# Side-chain changes in a minibinder against a DUF2958 protein

This site, on a DUF2958 domain-containing protein from Bacillota, mixes acidic side chains with nonpolar ones across strands, loops and a helix. A binder must cover the greasy patches without burying charges that have no partner.

Target sequence: MKLITKELEKLFEKYPIGSQDGLAGKAKVIAKFFNPTGVGTWIITEGNKLENGDYEMFGYCHLGDDEMAELGYVMLSELENLKLPFGLKVERDLYMPKDCDLIQAMKTTGITPPSYMLEDYEKEQNNDNMDYDY

Starting binder, 73 residues: MSRLEIIRSFTEEFPRLRAEQERRRPDVPRSQRKSAERMFLKILAALLRGDTSQEMLIQAGQFLRKLERRARR

Computed backbone of the complex, before any changes:
């Protein structure tokens, strides 16, 4: 399957790298890519198209170990070049909810969000209760 | 990028990028620097044990790109 569509190109233009700084778990998801044969989930929130046509993407990268999973920069070419059994390739999740944020995407994937991200997410939802102790 | 190239990058790039970040951002908490060091050591240990899976190489690349962007900030 083709990982980047015209629709995703427009989303990358809307959400270049740096555009969702500070949002943490509230960042909107552009795409979820996954290995259909085993470990590997990449939940992408930002990206830049490079001169050579590759994409540098930022997102939550979970390769089967919660303790090594973290936000990081993965290249589209790294996902496209993964060699999987039976000639399979990395796939794009076609059933992501519209306007899904990073925490929602983690939960629907079965990934436990890290504590620091949940703490920020809860603060954002309770802003009126915490905001004005300046 | 080959396994040997990734291992070389870790042993050469992490101290360089750490030093650059410390120079540019002396205000960064020590705990944040220690967290990056722990992740570096986890990845390096896996590479040294011979974990050459494509997934581990992608993990190493992601980590290095994060360090590089932090060092340039």
């Amino acid at each position: 399957m083709k990982l980047i569509t015209k629709e995703l190109e427009k989303l990358f233009e809307k959400y270049p790298i740096g555009s969702q700084d500070g949002l943490a778990g509230k960042a909107k998801v552009i795409a979820k890519f996954f290995n259909p044969t085993g470990v590997g989930t990449w939940i992408i929130t930002e990206g830049n198209k490079l001169e050579n046509g590759d994409y540098e993407m930022f997102g939550y990268c979970h390769l089967g170990d919660d303790e090594m999973a973290e936000l990081g920069y993965v290249m589209l070419s790294e996902l496209e070049n993964l060699k999987l059994p039976f000639g399979l390739k990395v796939e794009r999740d076609l059933y992501m909810p519209k306007d899904c944020d990073l925490i929602q995407a983690m939960k629907t994937t079965g990934i436990t969000p890290p504590s620091y991200m949940l703490e920020d997410y809860e603060k954002e939802q309770n802003n009126d209760n915490m905001d004005y102790d300046y | 990028m080959s396994r040997l190239e990734i291992i070389r990058s870790f042993t050469e790039e992490f101290p360089r990028l750490r030093a650059e970040q410390e120079r540019r951002r002396p205000d960064v908490p020590r705990s944040q620097r220690k967290s990056a060091e722990r992740m570096f050591l986890k990845i390096l240990a896996a590479l040294l044990r011979g974990d050459t899976s494509q997934e581990m190489l992608i993990q190493a690349g992601q980590f290095l790109r994060k360090l590089e962007r932090r060092a340039r900030r």

All structures and reported effects on binding came from computation, with no experiment behind them. The binder met the target through its second and third helices. Each trial made one change to the working design, the best so far, and was compared with it. Changes always refer to binder residues.

## Trial 1: Q62K

Binder Q62, on helix 3, rested against target C61 and Y73. With lysine there, the design came out far behind in the prediction. No reliable pose emerged, but a longer, charged side chain may have been hard to accommodate against these uncharged residues.

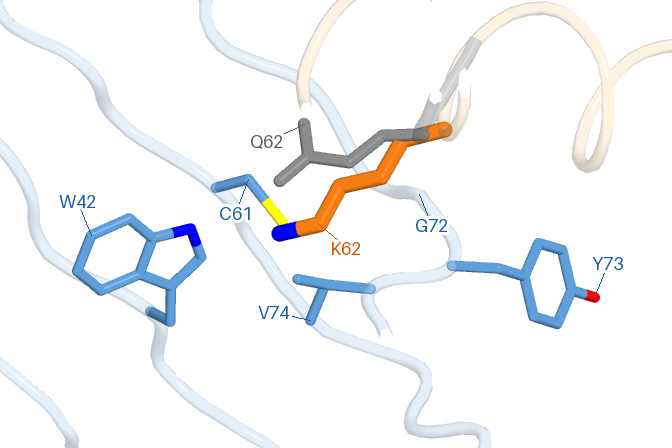
Q62K laid onto the earlier pose near target W42, C61 and Y73, with the old side chain gray, the new one orange and target residues blue. Only one of the repeated predictions is pictured each time, with dashes for its possible hydrogen bonds; the discussion ignores those that don't recur across predictions.

## Trial 2: Q54T

In the same helix, Q54 touched target L82 and K83 and hydrogen-bonded to the K83 backbone. Threonine was predicted to destabilize the complex severely, leaving its geometry uncertain. The shorter side chain probably could not reach that backbone.

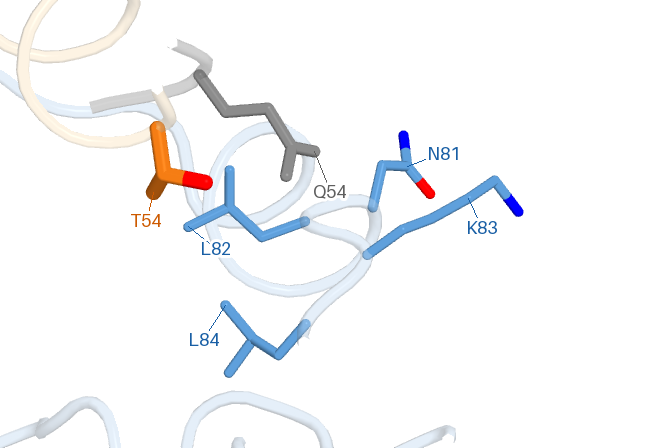
Q54T beside target N81, L82 and K83.

## Trial 3: M39I

M39, on binder helix 2, lay against target M68 and E70. Isoleucine fell far behind in the prediction and gave no trustworthy pose. Shorter and branched near the backbone, it may have lacked the reach and flexibility needed here.

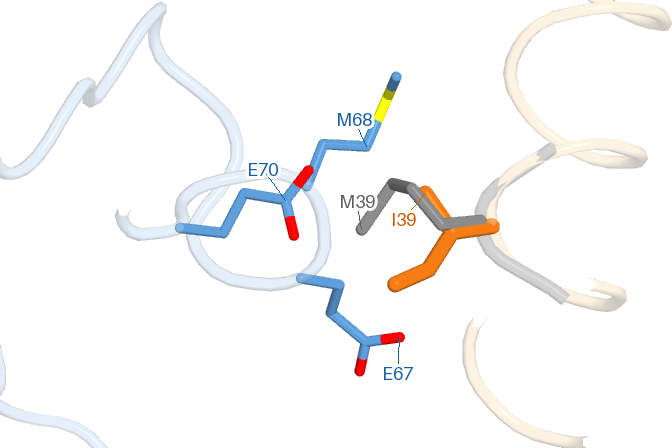
M39I laid onto the earlier pose near target E67, M68 and E70.

## Trial 4: R69H

Binder R69, in helix 3, touched target I17 and Y73 and formed a salt bridge with E56. Histidine came out ahead in the prediction and entered the working design.

It hydrogen-bonded to target E56 and packed against both E56 and Y73, suggesting that a compact polar ring suited this spot. Elsewhere, binder Q32 and A36 gained contacts with the target's C-terminal tail, which may also have contributed.

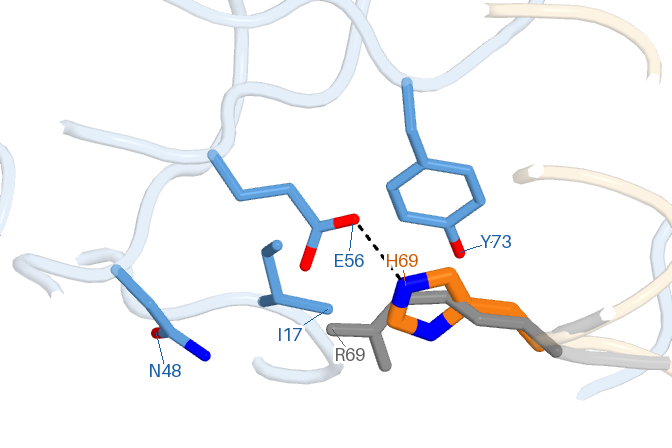
R69H with target I17, E56 and Y73.

## Trial 5: G61L

Binder G61, in helix 3, only grazed target Y73. Leucine brought a large predicted destabilization. With no dependable pose to inspect, crowding where there had been no side chain was only a possible explanation.

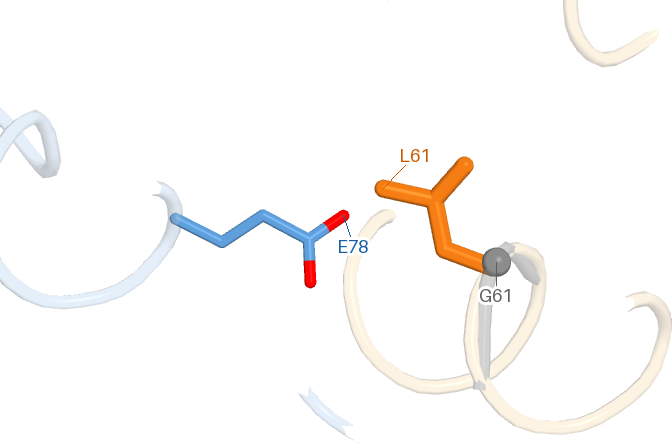
G61L laid onto the earlier pose near target E78.

## Trial 6: H69L

This change replaced the histidine that hydrogen-bonded to target E56 and leaned on Y73. The prediction put leucine far behind, without a convincing placement of the binder. Unlike arginine or histidine, leucine could offer the carboxylate no polar partner, a likely cost.

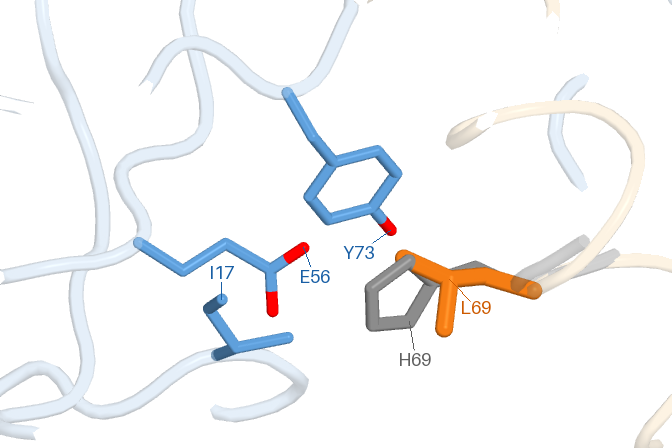
H69L laid onto the earlier pose near target I17, E56 and Y73.

## Trial 7: Q62N

Binder Q62, still against target C61 and Y73, was shortened by a methylene. Asparagine was predicted to destabilize the complex, and the pose was unreliable. Together with the lysine result, this suggested that both glutamine's length and its neutral amide mattered.

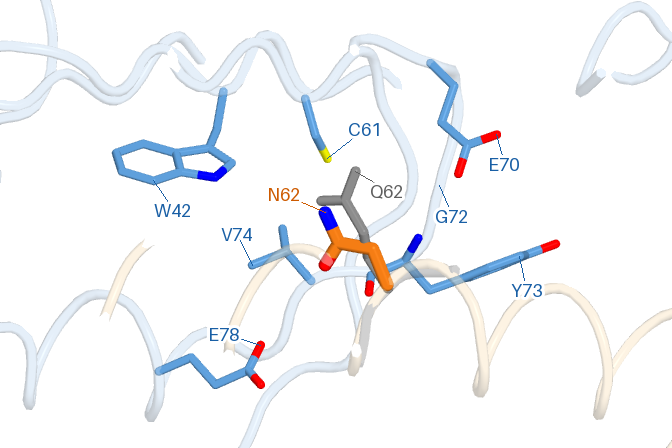
Q62N among target W42, C61, Y73 and V74.

## Trial 8: M39K

Binder M39 now touched target Y134 as well as M68 and E70. Lysine was predicted to stabilize the complex and was carried forward.

K39 kept the packing against target M68 and E70 and added a salt bridge to E70. It probably preserved the flexible reach that isoleucine lacked while supplying a complementary charge. Binder K42 also gained a salt bridge to target D65, and binder I58 contacted target L82, while the tail contacts from trial 4 disappeared.

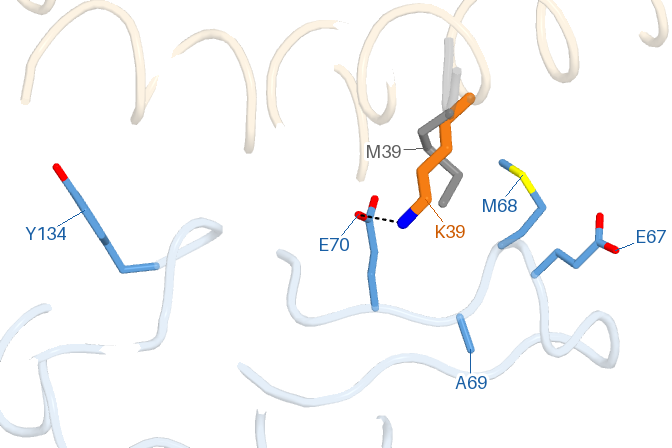
M39K near target M68, E70 and Y134.

## Trial 9: E55L

E55, on binder helix 3, made only marginal contact with target N35, V39 and L63. Leucine moved the design ahead in the prediction and was kept.

L55 settled against target W42, L63 and L82. The likely benefit was that a hydrophobic side chain now covered this nonpolar patch, where a carboxylate would have been costly to strip of water.

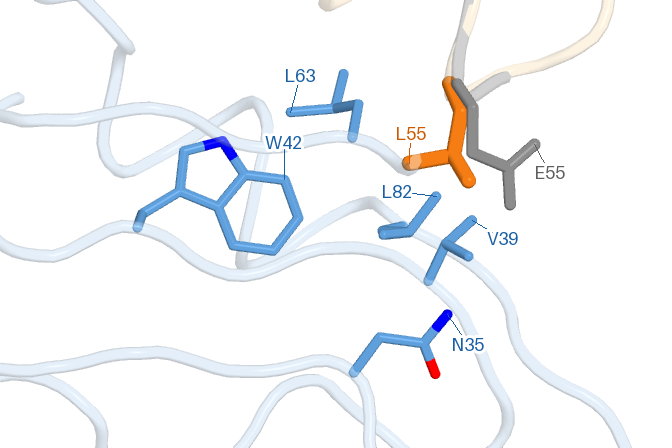
E55L with target V39, W42, L63 and L82.

## Trial 10: Q59L

One helical turn along, binder Q59 lay against target L63 and M68. Leucine here was predicted to destabilize the complex greatly.

It touched the same residues, and binder R70 gained contact with target Y134, so the contacts did not explain the loss. In the starting model, Q59 had hydrogen-bonded to the target M68 backbone, hinting at a role for its amide, though that bond was not evident in the working design.

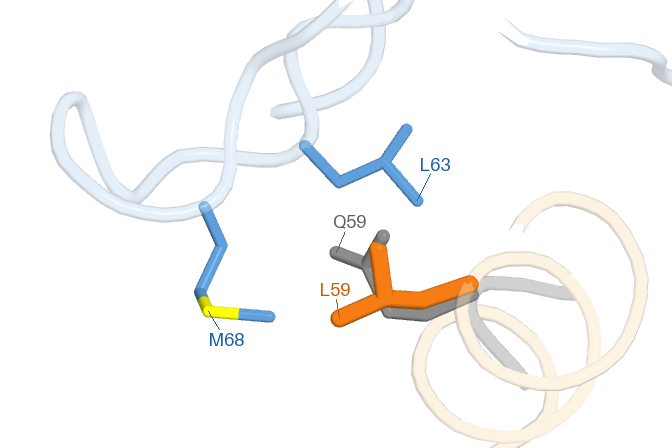
Q59L against target L63 and M68.

## Trial 11: S35A

S35, on binder helix 2, had no persistent contact with the target. Alanine left the prediction essentially level, so serine stayed. A35 likewise made no steady contact, and new interactions of binder Q32 with target Y134 and binder R73 with target D131 brought no net benefit.

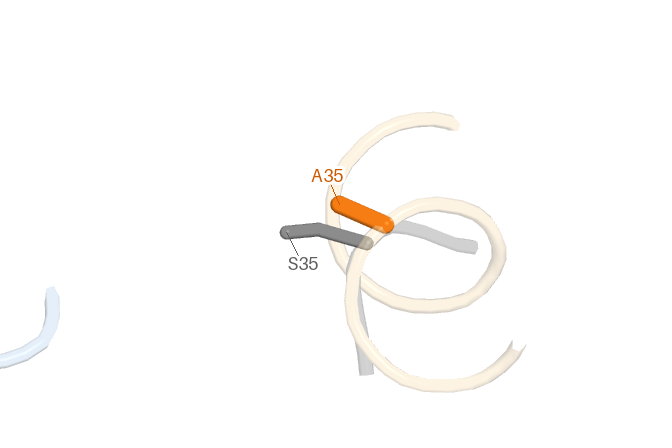
S35A, with no target residue close enough to draw.

## Trial 12: K39N

Binder K39 packed against target M68 and paired with E70. Substituting asparagine set the design back in the prediction.

N39 scarcely reached target E70, while binder I43 lost target M68 and binder I58 lost target L82. Binder Q59 regained its backbone hydrogen bond, evidently without compensating. Position 39 again appeared to need length, preferably with a positive charge.

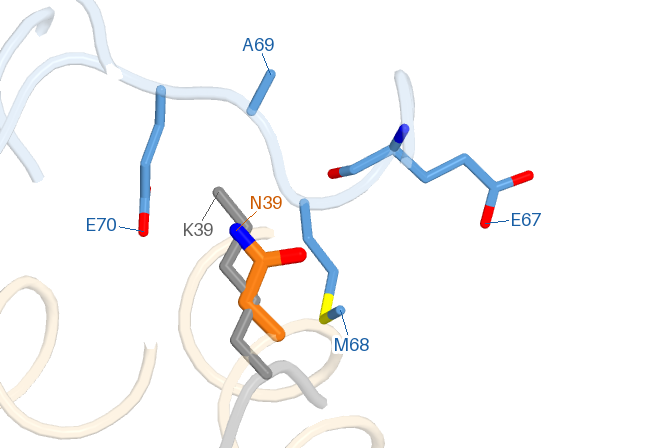
K39N near target M68 and E70.

## Trial 13: H69F

Binder H69, hydrogen-bonded to target E56 and resting on Y73, was exchanged for another ring. Phenylalanine came out behind in the prediction.

It packed against both residues but lost the hydrogen bond, and binder I58 slipped off target L82. Its penalty was smaller than leucine's had been on an earlier design, suggesting that a ring helped but could not replace a polar partner for E56.

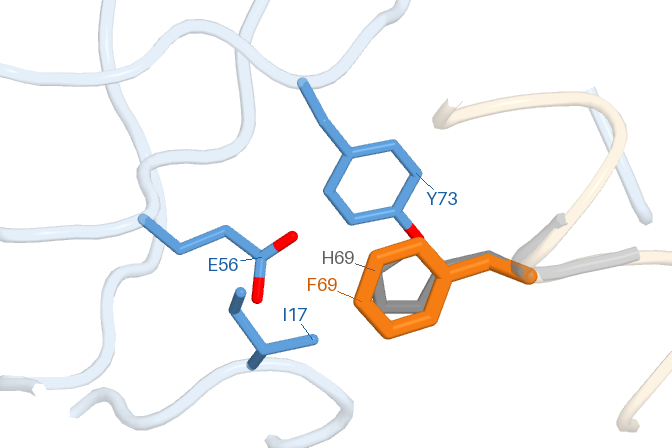
H69F with target I17, E56 and Y73.

## Trial 14: L47M

L47, in binder helix 2, made no lasting target contact. Methionine was predicted to stabilize the complex and joined the working design.

M47 also stayed off the target, but binder Q54 gained a hydrogen bond to the target N81 backbone and lost its packing against K83. Altered packing within the binder may have repositioned helix 3, although the contacts did not establish this.

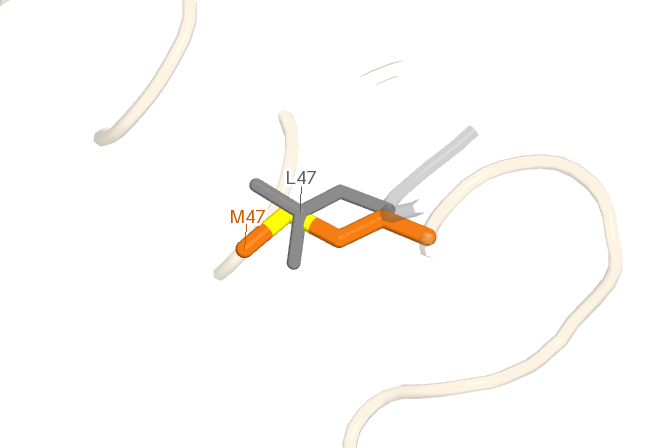
L47M, with no target residue near enough to show.

## Trial 15: I58L

Binder I58, in helix 3, sat against target L63, E78 and L82. Its isomer leucine trailed in the prediction.

L58 traded target L82 for W42, while neighboring binder L55 lost target W42 and L63. Binder Q54 gave up its bond to target N81 and returned to packing against K83. The different branching apparently disturbed how adjacent side chains shared the patch.

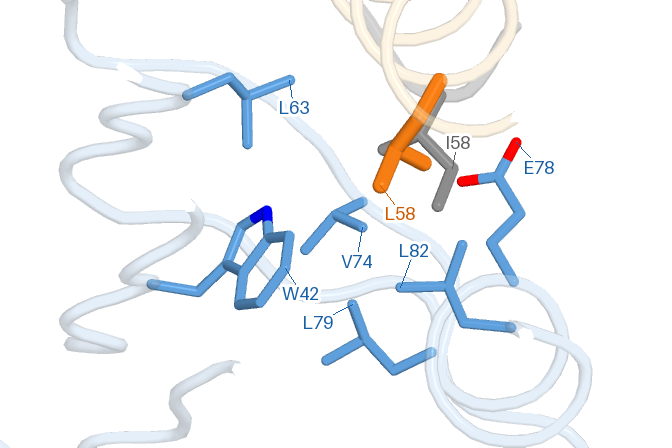
I58L among target W42, L63, E78 and L82.

## Trial 16: Q59L

This change was repeated with M47 in place and binder Q59 still against target L63 and M68. Leucine again finished far behind in the prediction. It kept those contacts, while binder I58 lost target L63, a small difference that hardly accounted for so large a drop.

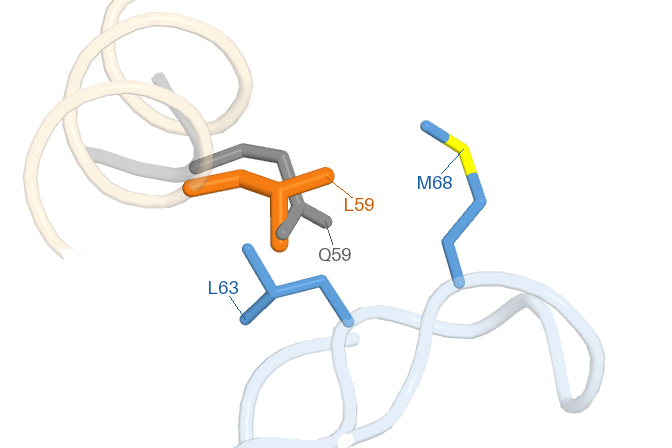
Q59L beside target L63 and M68.

## Trial 17: A46V

A46, on binder helix 2, had no consistent contact with the target. Valine was predicted to destabilize the complex.

V46 made no steady contact either, yet binder I58 lost target L63 and binder Q59 lost target M68. Its extra bulk or lower helix propensity may have shifted the binder's helices.

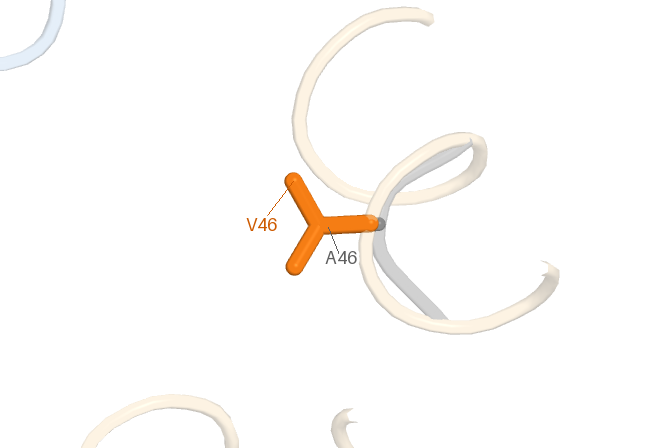
A46V, with no target residue within drawing range.

## The resulting design

The best design combined R69H, M39K, E55L and L47M. It came out far ahead of the start in the prediction, with a confidently modelled interface.

Final binder: MSRLEIIRSFTEEFPRLRAEQERRRPDVPRSQRKSAERKFLKILAAMLRGDTSQLMLIQAGQFLRKLEHRARR

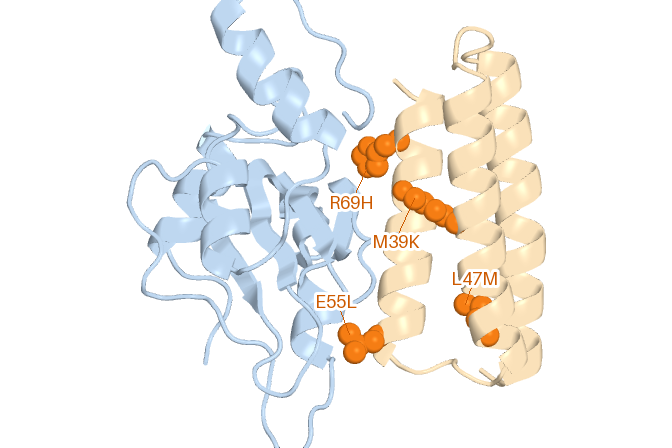
The final complex, with the target pale blue, the binder pale orange and side chains that differ from the start as orange spheres.

## What the target wants

The predictions favored hydrophobic cover for target W42, L63 and L82, shared between leucine at binder position 55 and isoleucine at 58. Around the acidic residues, they favored a long, positive side chain at 39 for target E70 and a hydrogen-bonding ring at 69 for target E56 and Y73. Binder K42, R65 and K66 formed further modelled salt bridges, to target D65 and E67, E78, and E70 respectively, but were never varied.

Glutamine was preferred over each alternative tried at binder positions 54, 59 and 62. In the final model, Q54 bonded to the backbone of target N81 and K83, Q59 covered L63 and M68, and Q62 bonded to W42 while resting on Y73. Away from the interface, methionine was favored at binder position 47.

The predictions argued against shorter side chains at binder positions 39, 54 and 62, lysine at 62, nonpolar residues at 69, and added bulk at 46 or 61. Leucine was disfavored at 58 and 59, so nonpolar neighbors alone were not reason enough to introduce it.